# A minibinder for the helical face of a RelE/ParE family toxin

A binder for this site has to cover a hydrophobic patch while accommodating the acidic and basic side chains around it, which are costly to bury without partners. The site is a mostly helical face of a type II toxin-antitoxin system RelE/ParE family toxin from Acetobacterium, and the sequence shown may be one domain of the protein.

Target sequence: MNIQYYDNKIKKICNDHSKAVKELGSQVGQRLHEVLDFINSAETLHDVSQVPAYRLHPLTGDRKGTFAIDLKKMSGFRLILIPVDDEGIEFKSNDLNVIYRTASTIILLEVTKHYD

The starting design is a 72-residue minibinder that lays its β-strands against this face.

Starting sequence: MDEREVERIVREVTEEVRRRVGRDARVSTYVLFKGDRLAILIEIDEDGEEASILILIPKTRGGLSIRIIIIR

Predicted complex (target, then binder):
Amino acid sequence: MNIQYYDNKIKKICNDHSKAVKELGSQVGQRLHEVLDFINSAETLHDVSQVPAYRLHPLTGDRKGTFAIDLKKMSGFRLILIPVDDEGIEFKSNDLNVIYRTASTIILLEVTKHYD
Amino acid sequence: MDEREVERIVREVTEEVRRRVGRDARVSTYVLFKGDRLAILIEIDEDGEEASILILIPKTRGGLSIRIIIIR
Repeated sequence: MNIQYYDNKIKKICNDHSKAVKELGSQVGQRLHEVLDFINSAETLHDVSQVPAYRLHPLTGDRKGTFAIDLKKMSGFRLILIPVDDEGIEFKSNDLNVIYRTASTIILLEVTKHYD
Repeated sequence: MDEREVERIVREVTEEVRRRVGRDARVSTYVLFKGDRLAILIEIDEDGEEASILILIPKTRGGLSIRIIIIR
């Protein structure tokens, strides 16, 4: 599927191994790039949603309309993304089946750490 | 590369991973057969420790030379 980047910061982290290691550490950085290689090989988000360890899920509240992938179980790091249609428009439906089966393009926003 | 060859490769890779990890490890294999590449994702969970392997194989090469490197 097609991967787009919200800004240069996320683009560098996703495409530069040294930058990913510097920002995320060796294990999470390597996992991020592995996850991105898998996503790039997928046709739609449906393929991605079939990987239980990724825990692809919608966010709520002020992050409504965005989705998260858990990068590494104990790390707290999450990849934040927006599924879009062929014209780059966010889906108006809240039906996950529609979103996952239809989304062949994603916009990567950031990698964030969830603090406990 | 056809579906029978894909199934054989996936089985061989998955069994090799199972031989190298502990007997209590959960090994899950997910396969994408997109475009000109085969993607094999292997997820390993052993007592809450996660590890994974992604193998990308060009379909045009016939899939005969596969090396498995497990990184934990």

All structures here, and all verdicts on binding, come from computation rather than experiment. Each trial edits the template, meaning the best design so far, and is compared with it.

## Strand 4 and the polar contacts of strands 2 and 3

Trial 1 makes two edits to the binder, Val10→Thr in helix 1 and Ile69→Arg on strand 4. Neither original residue keeps steady contact with the target. The pair is favored by the calculation, and both edits enter the template. The new residues have no lasting target partners either, so the contacts do not explain the gain, and neither edit can be credited alone.

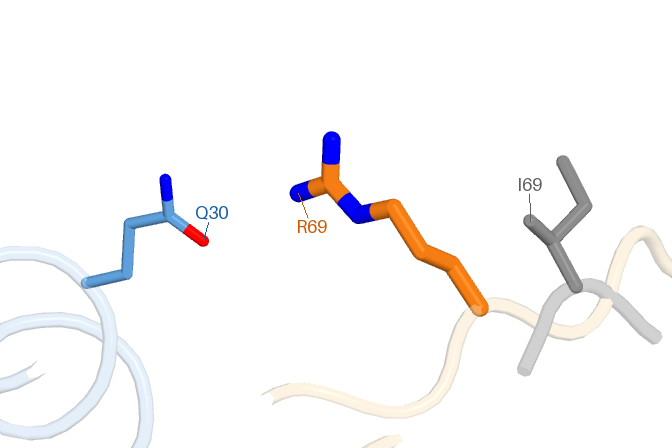
The binder's Ile69→Arg edit is shown with target Gln30, with the old side chain gray, the new one orange and target residues blue. Each close-up shows one of several predicted models, with close polar atoms joined by dashes; the text counts only contacts that most of the models share.

Trial 2 combines Ala39→Gln on strand 2 with Ser52→Met on strand 3. The alanine only grazes target Ser41, whereas the serine hydrogen-bonds to target Arg31 and Glu34. The predicted effect is strongly negative, and the template stays as it is. The variant cannot be placed reliably on the target. Replacing a small hydroxyl with a long nonpolar chain could leave both target charges poorly satisfied, although the glutamine may also contribute.

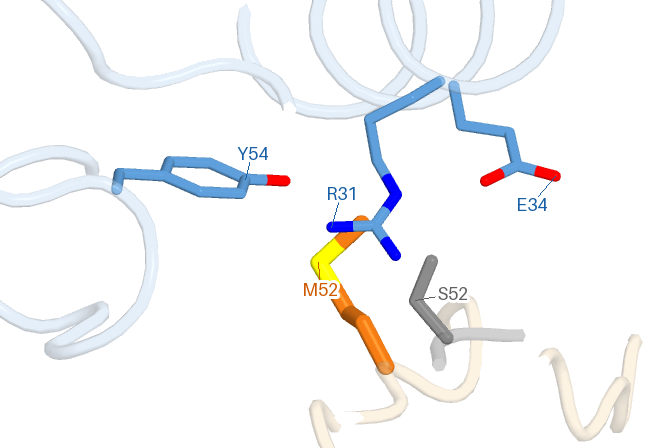
The binder's Ser52→Met edit is shown with target Arg31, Glu34 and Tyr54.

Trial 3 reverses a charge on strand 3 with Glu50→Lys. In the template, this glutamate forms a salt bridge with target Arg55, rests against target Lys73, and makes backbone-mediated hydrogen bonds with target Lys72 and Lys73. The edit is predicted to be highly damaging and is dropped. No dependable bound structure emerges, but repulsion is a plausible cause, since the lysine would face a positively charged neighborhood.

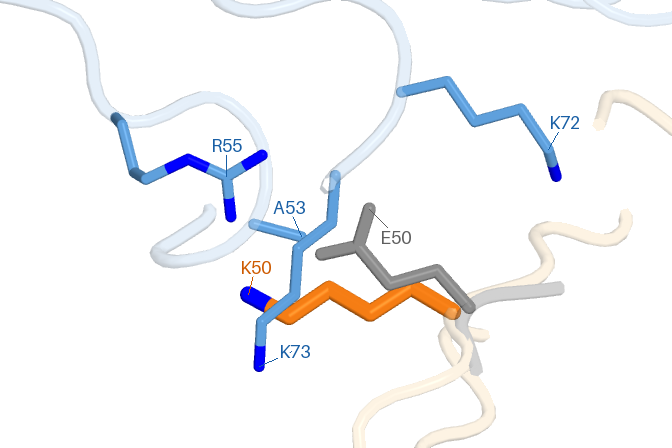
The Glu50→Lys variant is laid onto the template's pose beside target Arg55, Lys72 and Lys73.

Trial 4 makes Glu43→Gln on strand 2. The binder's glutamate pairs with target Arg31 and touches target Ala53, while lying near the like charge of target Glu34. The variant underperforms in silico by a wide margin and is set aside. The glutamine only brushes target Val51, Ala53 and Tyr54. Binder Glu50 loses its hydrogen bonds to the target's lysine loop, although binder Gly48 and Arg72 gain backbone bonds there. The salt bridge appears to be worth more than any relief from the nearby negative charge.

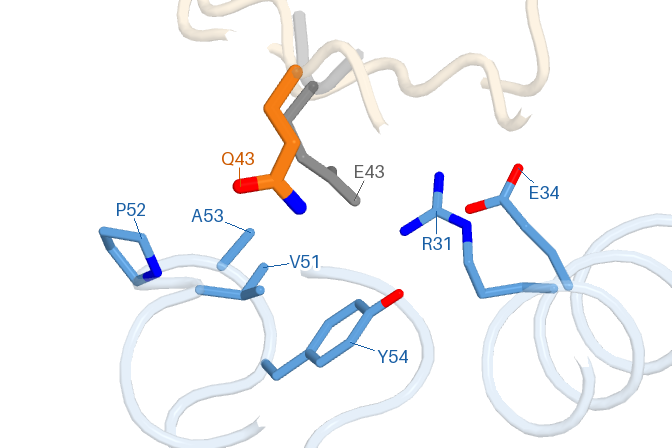
The binder's Glu43→Gln edit is shown among target Arg31, Glu34, Val51, Ala53 and Tyr54.

## The hydrophobic patch and the binder's C-terminus

Trial 5 pairs Leu32→His on strand 1 with Lys34→Tyr in the following loop. The leucine sits against target Phe38, Ser41, Ala42 and Asp47, and the lysine touches target Glu43 and forms a salt bridge with target Asp47. The calculation strongly disfavors the pair, which is not kept. The variant's position on the target is uncertain. Either a more polar side chain on the patch or the loss of a positive charge beside the acids could be responsible.

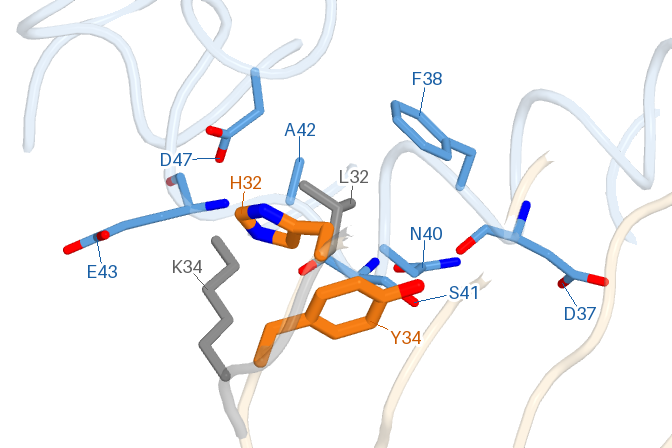
The Leu32→His and Lys34→Tyr variant is laid onto the template's pose near target Phe38, Ser41, Ala42, Glu43 and Asp47.

Trial 6 makes Leu41→Met on strand 2, where the leucine nestles among target Phe38, Val51 and Tyr54. The predicted effect is large and negative, so leucine stays. The modelling finds no convincing bound arrangement. Because both side chains are hydrophobic, shape is the likely issue: branched leucine may fill this spot in a way that the more flexible, unbranched methionine cannot.

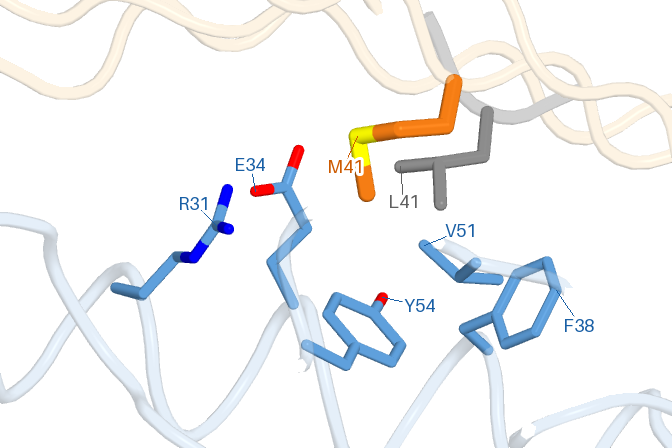
The binder's Leu41→Met edit is shown with target Phe38, Val51 and Tyr54.

Trial 7 brings together Leu32→Phe and Arg72→Leu. Binder Leu32 lies on target Phe38, Ser41, Ala42 and Asp47, and the C-terminal arginine lightly touches target Gln27 and Lys72. The combination is predicted to be very damaging and is discarded. The phenylalanine retains only target Phe38 and Asp47, and the new terminal leucine has no steady partner. Binder Tyr30 loses target Val51 and binder Leu41 loses target Tyr54, despite new hydrogen bonds from binder Lys34 and Ser52. The larger ring may shift the sheet on the patch, but its effect is not isolated.

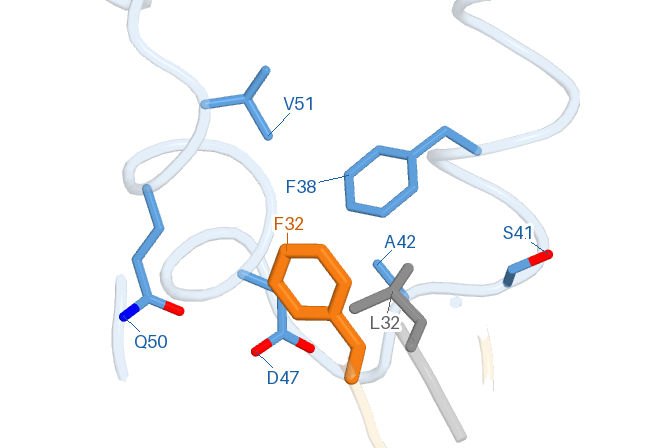
The binder's Leu32→Phe edit is shown with target Phe38, Ser41, Ala42 and Asp47.

Trial 8 changes the terminus alone with Arg72→Phe, again replacing the arginine that skims target Gln27 and Lys72. This variant greatly underperforms in silico, and arginine is retained. The ring finds no stable contact. Such faint interactions hardly explain so large a loss, though an exposed terminus may suit a polar residue better. The result also cautions against blaming trial 7 entirely on binder position 32.

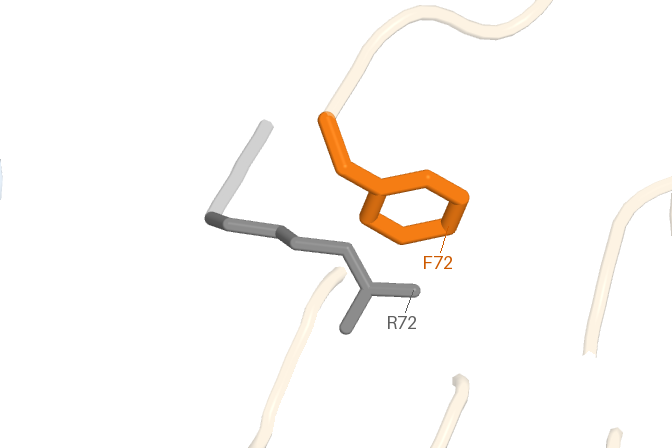
The binder's Arg72→Phe edit is shown with the old binder laid onto the new pose and no target residue near enough to draw.

Trial 9 combines Leu32→Ser with Ser52→Arg. The leucine covers target Phe38 and its neighbors, and the original serine hydrogen-bonds to target Arg31 and Glu34. The pair is heavily disfavored by the calculation, leaving the template unchanged. There is no trustworthy complex to inspect. Shrinking binder position 32 probably sacrifices hydrophobic contact, while an arginine at binder position 52 may crowd and repel target Arg31; either could account for the result.

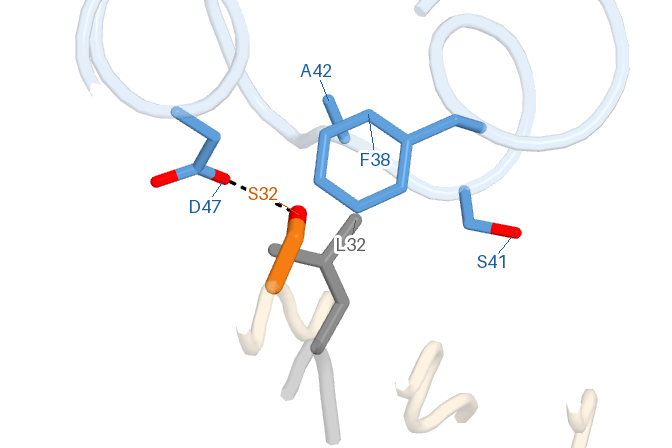
The binder's Leu32→Ser edit is shown with target Phe38, Ser41, Ala42 and Asp47.

## Around target Arg31 and Glu34

Trial 10 shortens a binder side chain while keeping its charge, with Glu43→Asp. The glutamate bridges to target Arg31 and contacts target Ala53. The edit is predicted to be severely damaging and is not adopted. Aspartate makes only marginal contact with either residue, and binder Glu50 picks up a salt bridge to target Arg31. Together with trial 4, this suggests that the position needs reach as well as negative charge.

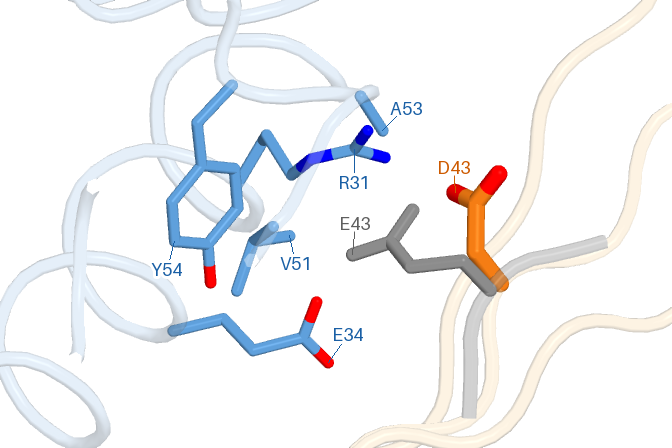
The binder's Glu43→Asp edit is shown with target Arg31, Glu34 and Ala53.

Trial 11 shortens a side chain on strand 4 with Ile71→Val. The isoleucine rests against target Gln30. The variant outperforms the template in silico by a wide margin and replaces it. Valine keeps target Gln30 and also meets target Arg31 and Glu34. Along the same strand, binder Arg67 gains a salt bridge with target Asp37, and binder Arg69, introduced in trial 1, now lies against target His33 and Glu34. The smaller side chain probably lets the whole strand settle closer to the target helix.

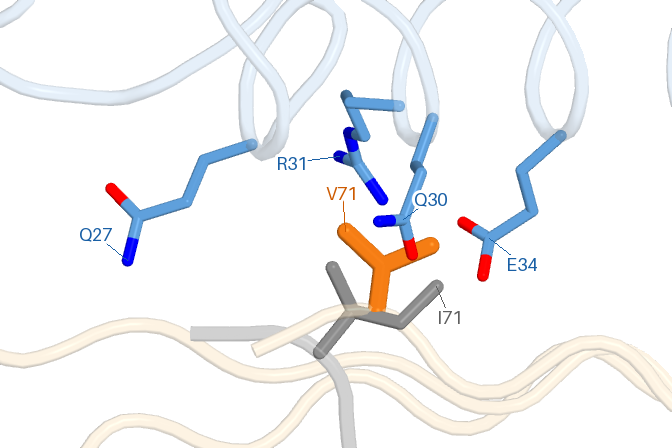
The binder's Ile71→Val edit is shown with target Gln27, Gln30, Arg31 and Glu34.

Trial 12 makes Glu43→Ile in the new template, where the binder's glutamate still pairs with target Arg31 and touches target Ala53. The predicted effect is sharply negative, so glutamate remains. Isoleucine preserves the alanine contact but cannot form the salt bridge. Binder Glu50 also loses its hydrogen bonds to the lysine loop, and binder Arg67 loses its bridge to target Asp37. The amide, the shorter acid and the hydrophobic replacement all point to this glutamate as an anchor for the sheet.

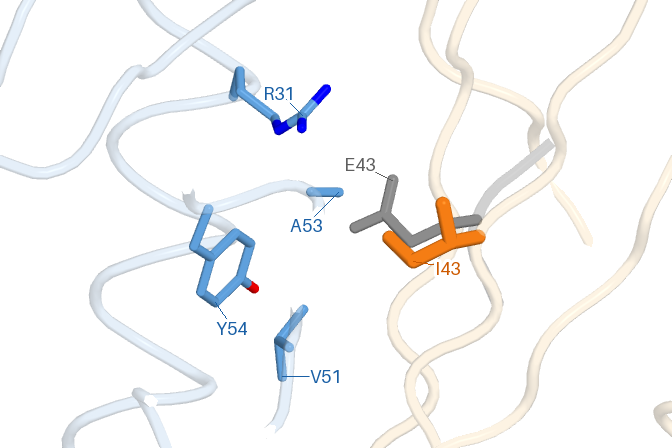
The binder's Glu43→Ile edit is shown with target Arg31, Val51, Ala53 and Tyr54.

Trial 13 joins Glu50→His with Val71→Asn. The glutamate hydrogen-bonds to the loop at target Lys72 and Lys73, and the valine contacts target Gln30, Arg31 and Glu34. The pair is disfavored by the calculation and is not carried forward. Histidine only grazes target Arg31, Ala53 and Lys72, and binder Glu43 loses its contact with target Ala53. Asparagine keeps target Gln30 and hydrogen-bonds to target Glu34. That new bond may not repay the lost loop bonds and packing, though each edit's share is unknown.

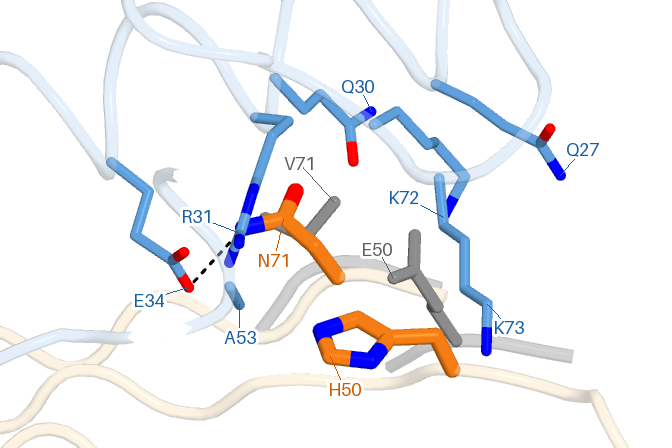
The binder's Val71→Asn and Glu50→His edits are shown with target Gln30, Arg31, Glu34, Lys72 and Lys73.

## The binder's loops and the periphery of the interface

Trial 14 makes Lys34→Arg and Arg72→Asn. In this template, the binder's lysine forms a salt bridge with target Glu43, and its terminal arginine makes a backbone hydrogen bond to target Lys72. The pair is predicted to be tolerated, with essentially no change, and the template is retained. The new arginine bridges to target Glu43 and Asp47, while the asparagine makes backbone hydrogen bonds to target Gln27 and Lys72. Both replacements seem to preserve the existing roles, and the added contacts bring no clear predicted benefit.

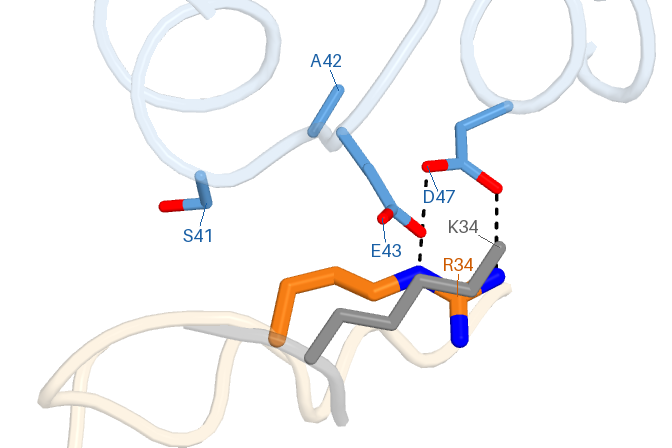
The binder's Lys34→Arg edit is shown with target Ser41, Ala42, Glu43 and Asp47.

Trial 15 edits two binder loop residues, with Asp2→Ser and Ser65→Ile. Neither has a steady target partner. The variant underperforms in silico and is left behind. The new side chains also make no lasting contact, although binder Arg72 gains a backbone hydrogen bond to target Gln27. The contacts do not account for the decline.

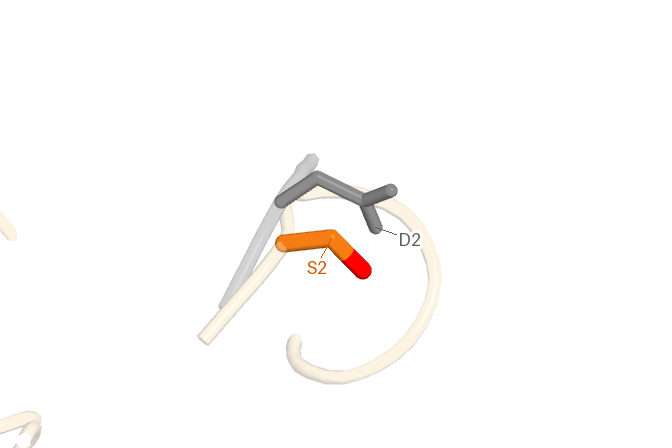
The binder's Asp2→Ser edit is shown with no target residue near enough to draw.

Trial 16 trims a strand 3 residue with Ile57→Val. The isoleucine has no persistent contact with the target. The predicted effect is negative, and isoleucine is kept. Valine has no such contact either, so the interface offers no direct explanation. One possibility is looser packing within the binder, behind the sheet.

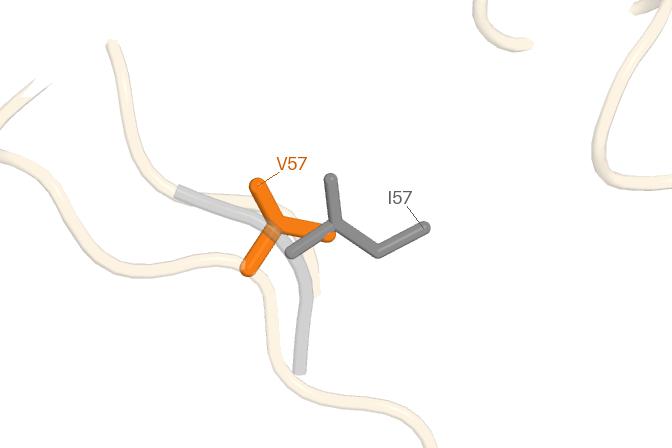
The binder's Ile57→Val edit is shown with no target residue within drawing distance.

Trial 17 combines Ala51→Ser on strand 3 with Arg72→Asn. The alanine has no steady target contact, and the arginine makes its backbone hydrogen bond to target Lys72. The calculation strongly disfavors this pair, and the template stands. Serine just reaches target Arg31, and the asparagine holds no stable contact. Binder Lys34 and Arg67 lose their salt bridges, and binder Arg69 loses target His33. Since the same asparagine is tolerated in trial 14, a disturbance of the strand by serine is the likelier cause, but neither edit is tested alone.

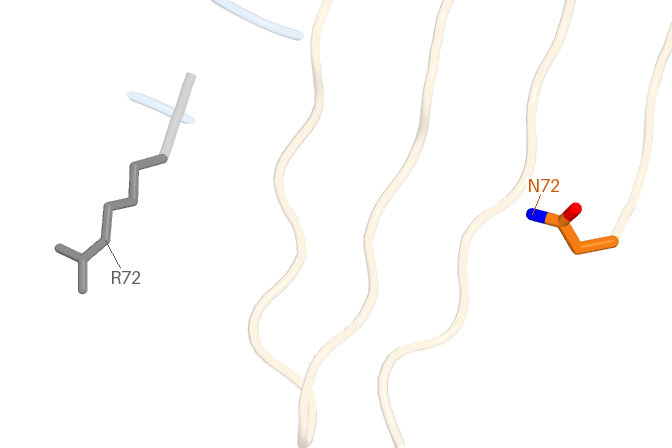
The binder's Arg72→Asn edit is shown with the old binder laid onto the new pose and no target residue near enough to draw.

## The interface as a whole

The best design overall is the template from trial 11, which carries Val10→Thr, Ile69→Arg and Ile71→Val. It greatly outperforms the starting design in silico, and its interface is predicted with confidence.

Final sequence: MDEREVERITREVTEEVRRRVGRDARVSTYVLFKGDRLAILIEIDEDGEEASILILIPKTRGGLSIRIRIVR

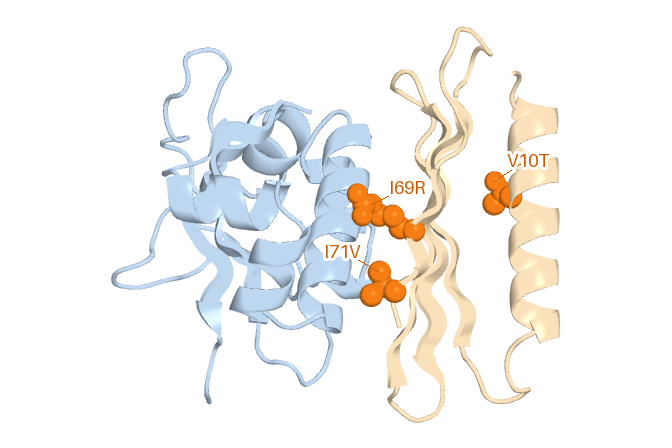
The whole final complex is shown with the target pale blue, the binder pale orange and the side chains that differ from the start as orange spheres.

On the hydrophobic patch around target Phe38, Val51 and Tyr54, the predictions favor leucine at binder positions 32 and 41. The evidence is cleanest at position 41, since every edit at position 32 comes with another. Binder Tyr30, Leu54 and Leu56 extend the modelled packing but are untested.

Among the polar contacts, the predictions favor a full-length glutamate at binder position 43 to reach target Arg31, and another at binder position 50 beside the target's lysine loop. Paired edits suggest a small hydrogen-bonding residue at binder position 52, and either lysine or arginine at binder position 34, facing target Glu43 and Asp47. On strand 4, a compact valine at binder position 71 is predicted to be advantageous, and in its presence binder Arg67 and Arg69 both form salt bridges with target Asp37.

The calculations argue against neutralizing or shortening binder Glu43, reversing the charge of binder Glu50, or putting a hydrophobic residue at the binder's C-terminus. They also counsel care with conservative swaps such as Leu41→Met and Ile57→Val. Overall, they favor a closely seated sheet, with branched aliphatic side chains over the patch and complementary charges long enough to reach their partners around it.